# Shaping a minibinder for a bacterial Fe-S oxidoreductase

Target, a bacterial Fe-S oxidoreductase: MNKVITECIRCGTCCKKGGPSFHLEDKVLIEKGIILSKYLYTIREGELCYDNVKESILPAASDIIKIKGQKDSVTCIFFNEKENECTIYDNRPLECRALKCWDTREIERIYSKNRLTRKDLISTIEGLWDLVEDHQRRCSYETLKFFIDALNKDKKDEALKGIFDIIEYDAQIRELVVQKGDLDPEMTDFIFGRPITETIRMYGFKIIKQNDNYRLIPIS

Starting binder: KKDYTEEEFKEAFELYKKLYKEDKDYSFYDFIKEVEKYFSPKSLKLFFKVFFKDKNGKSPAKWLYK

This is the structural model for those sequences.
């Protein structure tokens, strides 16, 4: 019979299931530059995401800041598959330290508590925070959902215009800070969350751009 | 083509806040489109870097910009 595992054996199985989300006690890892913002993305309030505890897709109650996956994979960007090791093992976020593949009770207790938000990290940078708030107001998932729900009603054209206005502003503000503000494009997923052209797929649609016009296409 | 002072950048941003308070449809994008009529591309990049300092006026946070 197998022995009870009482410590991490560094097998990498959990790292291949996705990077961790951040909690308030992890703030220092970011602020001291141990984990740079270009390796992070934000699931914004209202964004549909899979809740591992409830095993269902739910809108996020508040910001969830997570470590990015590798290209074309959910595997944590800091997991080196060649060497089978976490490159930041000694500086692992709380969720990585609480995760015990042999006993999930601790991670389940902390998962939804004391989450780190963009406000916690950015609000002292007043210009950037005002920009984030502007984007949040104009590109809210609450408003997006309202227009998506309206697609099946008498005002389909108004709903489509509302959806495209949100998508266009989201794209415009990202391009603005990169092109004119010299922001690293890899940081936009942290600052503004994931592009709405990507996240709208959770509502059963994809966006196609033809001749500088957007089209909303159901995913069959 | 004038080099703007940090105070002038702060004054421009205070104008944005006032315009937004008067008209909630006035966006940050609208503000930048207006100021780029007067700010060179180099000055606009400096605006973002200077104005994104923390509230103590120090350089942008290291973790944000590498």
């Amino acid at each position: 019979m197998n022995k009870v595992i009482t410590e991490c054996i560094r097998c990498g199985t959990c790292c291949k299931k996705g990077g961790p989300s951040f909690h308030l006690e992890d703030k220092v890892l970011i602020e001291k530059g141990i984990i740079l913002s270009k390796y992070l993305y934000t699931i914004r309030e209202g964004e549909l995401c899979y809740d591992n505890v409830k095993e269902s897709i739910l809108p996020a109650a508040s910001d969830i800041i997570k470590i990015k996956g590798q290209k074309d994979s959910v595997t944590c960007i800091f997991f080196n598959e060649k060497e089978n090791e976490c490159t930041i093992y000694d500086n692992r976020p709380l969720e990585c330290r609480a995760l015990k593949c042999w006993d999930t009770r601790e991670i389940e207790r902390i998962y939804s508590k004391n989450r780190l938000t963009r406000k916690d990290l950015i609000s002292t940078i007043e210009g950037l925070w005002d920009l984030v708030e502007d984007h949040q107001r104009r590109c809210s998932y609450e408003t997006l959902k309202f227009f998506i729900d309206a697609l099946n009603k008498d005002k389909k054209d108004e709903a489509l215009k509302g959806i495209f206005d949100i998508i266009e502003y989201d794209a415009q503000i990202r391009e603005l800070v990169v092109q004119k503000g010299d922001l690293d494009p890899e940081m936009t997923d942290f600052i503004f969350g994931r592009p709405i052209t990507e996240t709208i797929r959770m509502y059963g649609f994809k966006i196609i751009k033809q001749n500088d016009n957007y089209r909303l296409i159901p995913i069959s | 083509k004038k080099d703007y002072t940090e105070e002038e950048f702060k004054e421009a941003f205070e104008l944005y806040k006032k315009l937004y308070k008067e008209d909630k449809d006035y966006s940050f994008y609208d503000f930048i489109k207006e100021v780029e009529k007067y700010f060179s591309p180099k000055s606009l990049k400096l605006f973002f870097k200077v104005f994104f300092k923390d509230k103590n006026g120090k350089s942008p946070a290291k973790w944000l910009y590498k």

All structures here are predictions, and every effect on binding is computed from them rather than measured.

## Round 1

What happens with L44→M in the binder's third helix and W63→F in its tail? Predicted binding is about the same, so the starting design remains the parent. The smaller ring still lies against target I30, L121 and F190 but gives up E31, while M44 only grazes target K180.

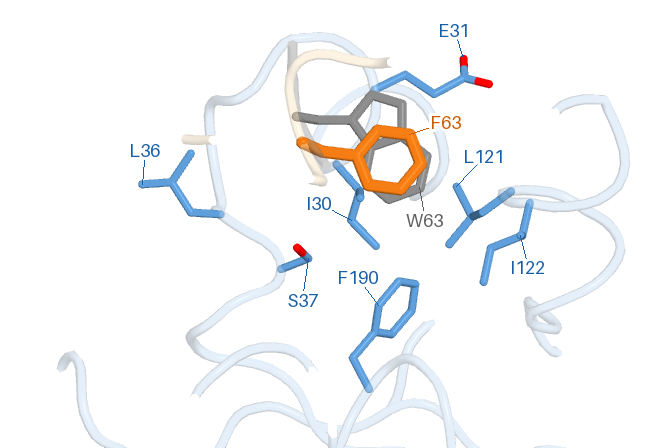
W63→F near target I30, S37, L121 and F190, with the old side chain gray, the new one orange and target residues blue. Throughout, dashed lines are the polar contacts of just the one model drawn; the text goes by what most predictions agree on, which may be fewer bonds.

## Round 2

How does the binder fare with F13→R in helix 1 and F48→S in helix 3? It is predicted to bind more weakly. In the parent, F13 covers target G127, and F48 covers target K180 and G181. Glycine leaves backbone exposed, which may suit flat rings, but the variant cannot be placed reliably enough to read its contacts.

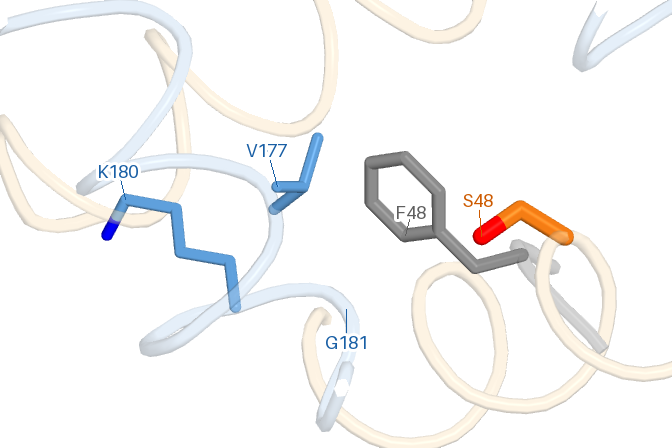
F48→S, overlaid on the parent's pose, beside target V177, K180 and G181.

## Round 3

What about F28→L in helix 2 with F51→I in helix 3? The modelled interface improves greatly, and this becomes the parent. L28 keeps target L131, trades L176 for G127 and D130, and hydrogen-bonds to D130 through its backbone. I51 forms a backbone-to-backbone hydrogen bond with target G127. Smaller side chains may let the chains approach more closely, though neither substitution is tested alone.

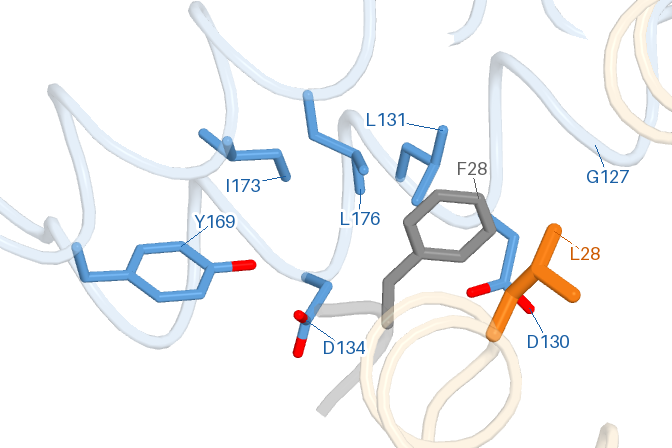
F28→L among target G127, D130, L131 and L176.

## Round 4

Do the loop substitutions S27→T and D54→T help, together with K49→R in helix 3? No, the modelled interface deteriorates. T27 still touches target D134 but lacks serine's hydrogen bonds to D134 and R138, a possible cost. Binder R49 and T54 hardly reach the target.

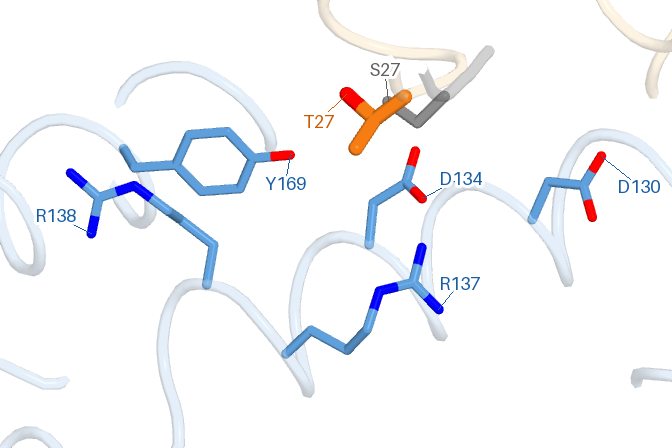
S27→T near target D134, R137 and R138.

## Round 5

What follows from Y29→L in helix 2 and W63→L? Predicted binding weakens. Y29 rests on target Y169, I173 and L176 and hydrogen-bonds to Q172, whereas leucine keeps only Y169. L63 merely brushes target I30, vacating the patch that tryptophan covers. Either loss could matter.

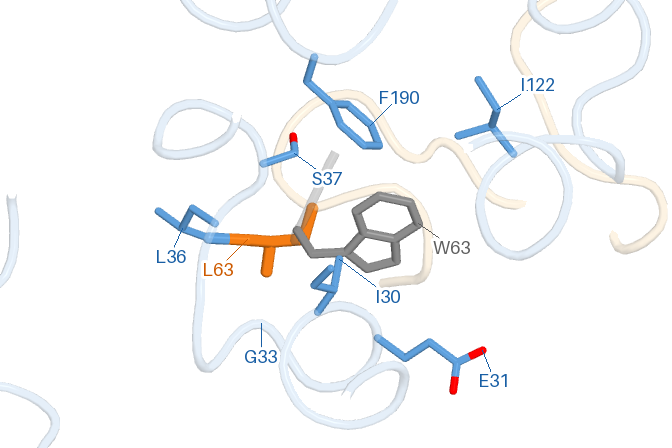
W63→L beside target I30, E31, S37 and F190.

## Round 6

Where do F48→N and the tail substitution L64→F lead? The variant is predicted to bind far more weakly. N48 hydrogen-bonds to the backbone of target G181 but loses L176 and K180. F64 reaches additional hydrophobic target residues, I125, L128 and L183, so the missing ring at 48 seems the likelier cause.

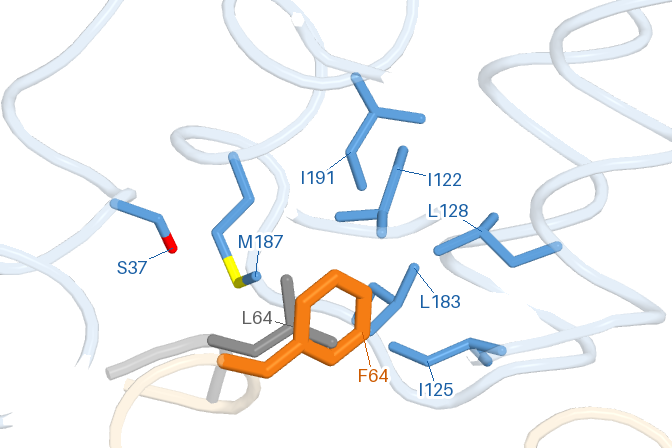
L64→F among target I125, L128, L183 and M187.

## Round 7

How does Y29→T with L64→I compare? The modelled interface deteriorates. T29 hydrogen-bonds to target D134 but leaves Y169, Q172, I173 and L176. I64 adds target I125 while losing a backbone hydrogen bond to S37. The new contacts apparently fail to make up for the old.

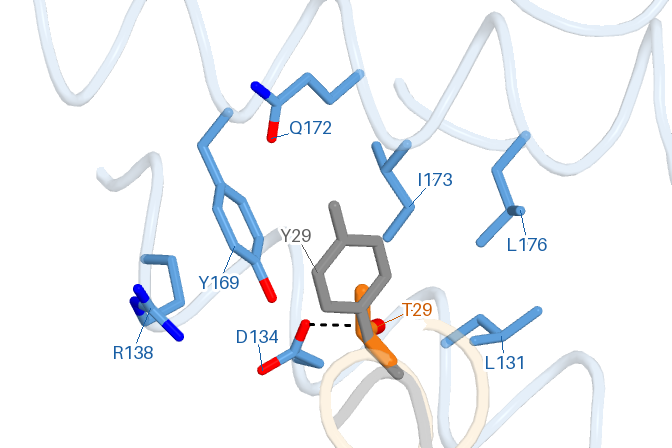
Y29→T near target D134, Y169, Q172 and L176.

## Round 8

What comes of Y20→K in helix 1 and K66→R at the C-terminus? This variant is predicted to bind more tightly and becomes the parent. K66 only skims target L36 and K38, whereas arginine forms a salt bridge with target D184. Position 20 has no steady contact before or after. The bridge may contribute, though the pairing leaves that unproven.

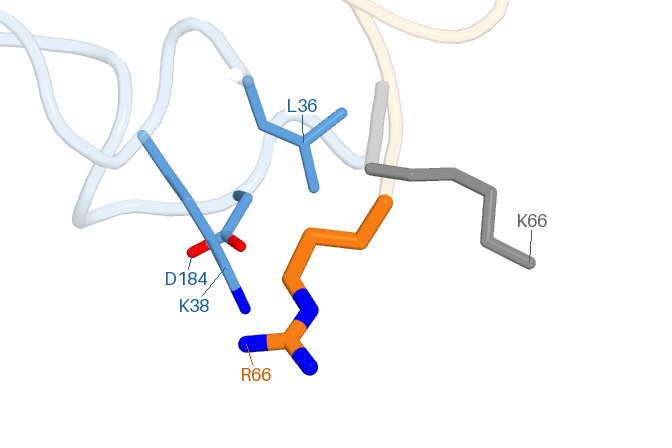
K66→R with target L36, K38 and D184.

## Round 9

What if L28→V and W63→K join the loop substitution K53→M? The modelled interface deteriorates sharply. K63 loses target S37, L121 and F190, plausibly because a charge suits this largely hydrophobic patch poorly. The shorter V28 lets go of target G127, while position 53 stays peripheral.

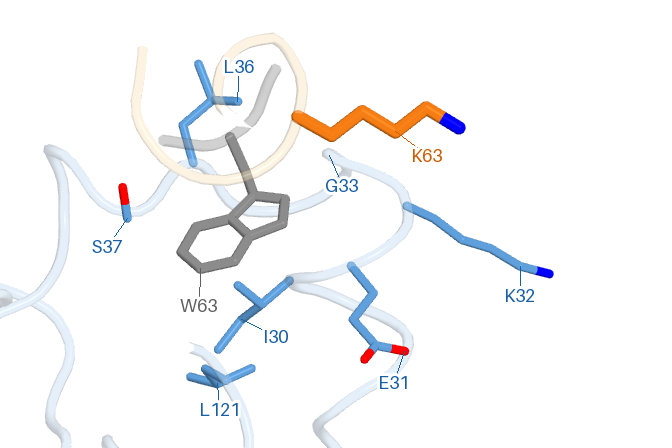
W63→K near target I30, E31, S37 and L121.

## Round 10

How does this parent respond to S27→T, Y29→L and W63→L together? Predicted binding hardly changes, and the parent stays. Unlike in round 5, L29 holds target Q172 and L176 as well as Y169, and L63 keeps target S37 and F190. Binder K20 also gains salt bridges to target D130 and D134, which may offset the lost aromatic surface.

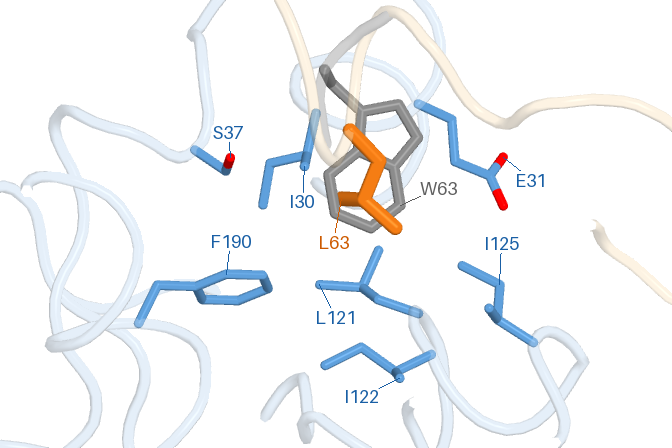
W63→L beside target S37, L121 and F190.

## Round 11

Do D54→E and K55→A, in the loop after helix 3, make a difference? The modelled interface holds level, so neither is kept. E54 gains a hydrogen bond to target T124. A55 loses target E126 but preserves the backbone hydrogen bond with T124, which needs no lysine side chain.

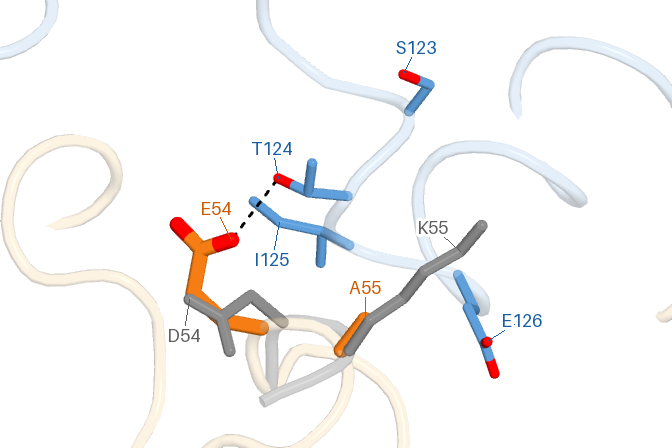
D54→E and K55→A along target T124, I125 and E126.

## Round 12

What is the effect of Y16→K in helix 1 with W63→R? Binding is expected to weaken. K16 replaces tyrosine's hydrogen bond and packing at target D130 with a salt bridge. R63 hydrogen-bonds to target S37 and L121 but no longer covers I30 or F190, again suggesting a preference for nonpolar bulk.

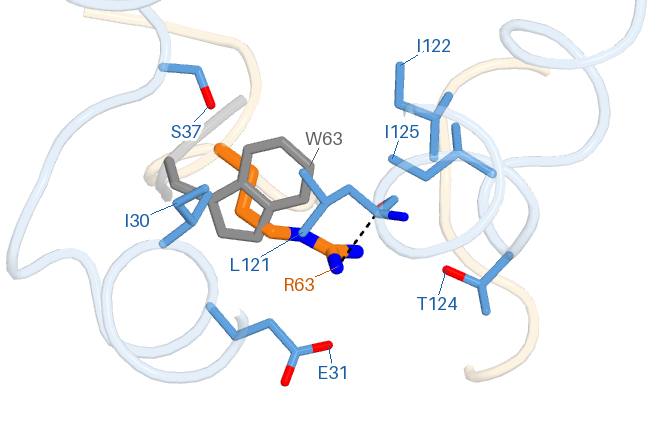
W63→R near target I30, S37 and L121.

## Round 13

And F9→L in helix 1, combined with L44→M and K53→T? The modelled interface improves, giving a new parent. The substituted residues' contacts do not explain why: L9 has no steady partner, and M44 and T53 only graze the target. Elsewhere, the backbones of binder L28 and Y29 gain hydrogen bonds to target D134, but these also appear in round 11 without a net benefit.

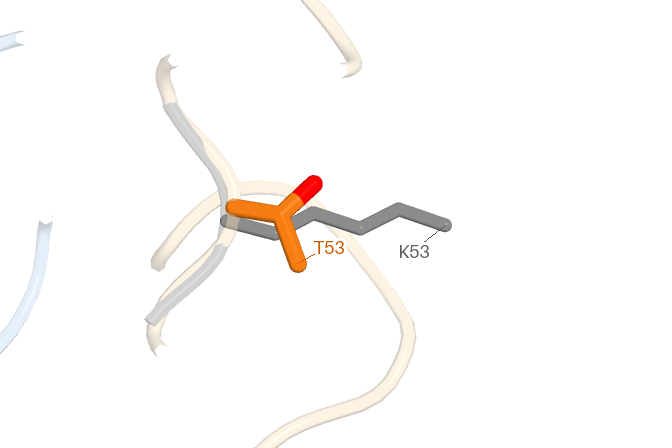
K53→T, with no target residue near enough to show.

## Round 14

What do F13→K and M44→D bring? Predicted binding is much weaker. D44 forms a salt bridge with target K180, but K13 loses the ring's hold on target E126 and G127. Binder Y16 and K17 lose contacts too, suggesting that helix 1 sits less snugly.

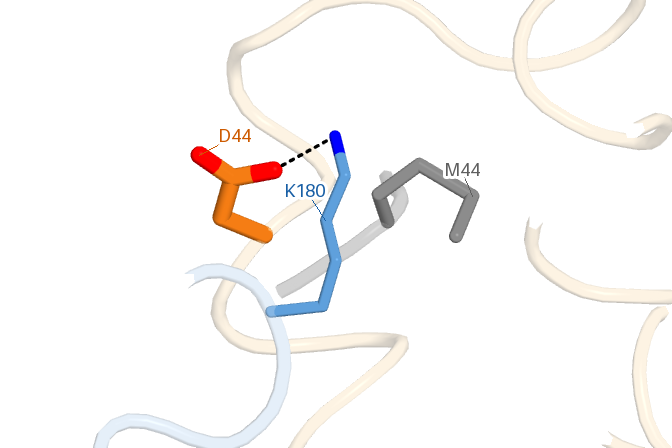
M44→D beside target K180.

## Round 15

What happens when neighbours swap side chains, with L28→Y and Y29→L? The modelled interface deteriorates. Y28 reaches target Y169 and L176 but leaves G127 and D130, resembling the original phenylalanine. L29 loses target L176, and both positions lose their backbone hydrogen bonds to target D134. A ring at 28 may shift the start of helix 2.

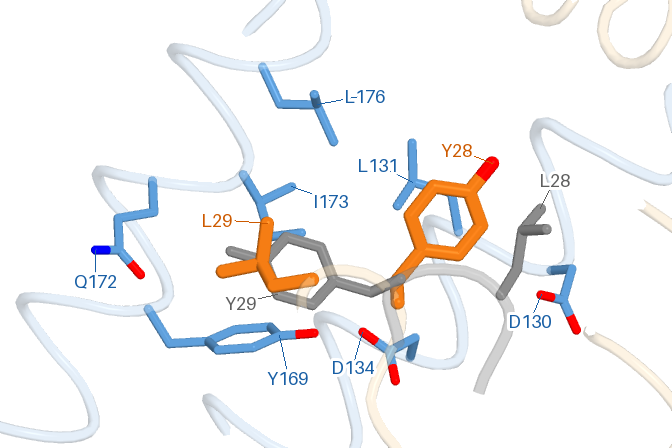
L28→Y and Y29→L among target D130, L131, D134, Y169 and L176.

## What the target wants

The best design comes from round 13 and is predicted to bind far more tightly than the start, with a confidently modelled interface. It carries F9→L, Y20→K, F28→L, L44→M, F51→I, K53→T and K66→R.

Its sequence: KKDYTEEELKEAFELYKKLKKEDKDYSLYDFIKEVEKYFSPKSMKLFFKVIFTDKNGKSPAKWLYR

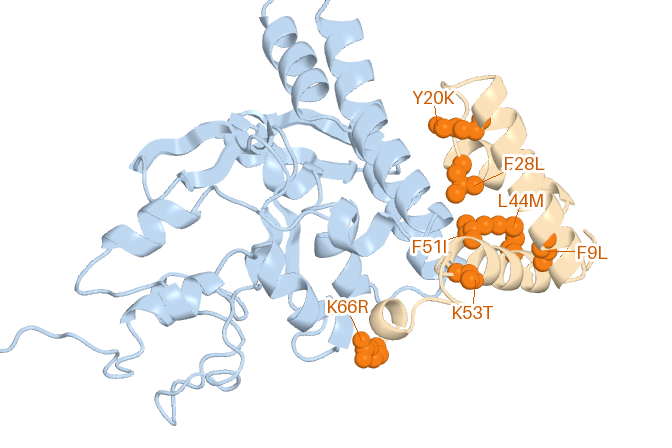
The final complex, with the target pale blue, the binder pale orange and side chains that differ from the start as orange spheres.

Because substitutions always come in groups, preferences at single positions are inferences. The predictions favor aromatic rings at binder positions 13 and 48, over target G127 and G181 respectively. They favor the aliphatic pair L28 and I51, whose backbones hydrogen-bond to target D134 and G127. Tyrosine is the safest choice at 29, against target Y169, Q172, I173 and L176, while tryptophan or phenylalanine suits 63, against target L121 and F190. Leucine at those two positions is tolerated in only one combination.

Binder I32, F52 and L64 complete the hydrophobic surface. Around it, binder K17, E36 and K45 pair with target E126, K180 and D182, and the backbone at 55 holds target T124.

The predictions disfavor positive charge at 13 or 63, small polar residues at 29 or 48, and a bulky ring at 28. Variants that trade broad packing for a new hydrogen bond or salt bridge are generally expected to bind more weakly.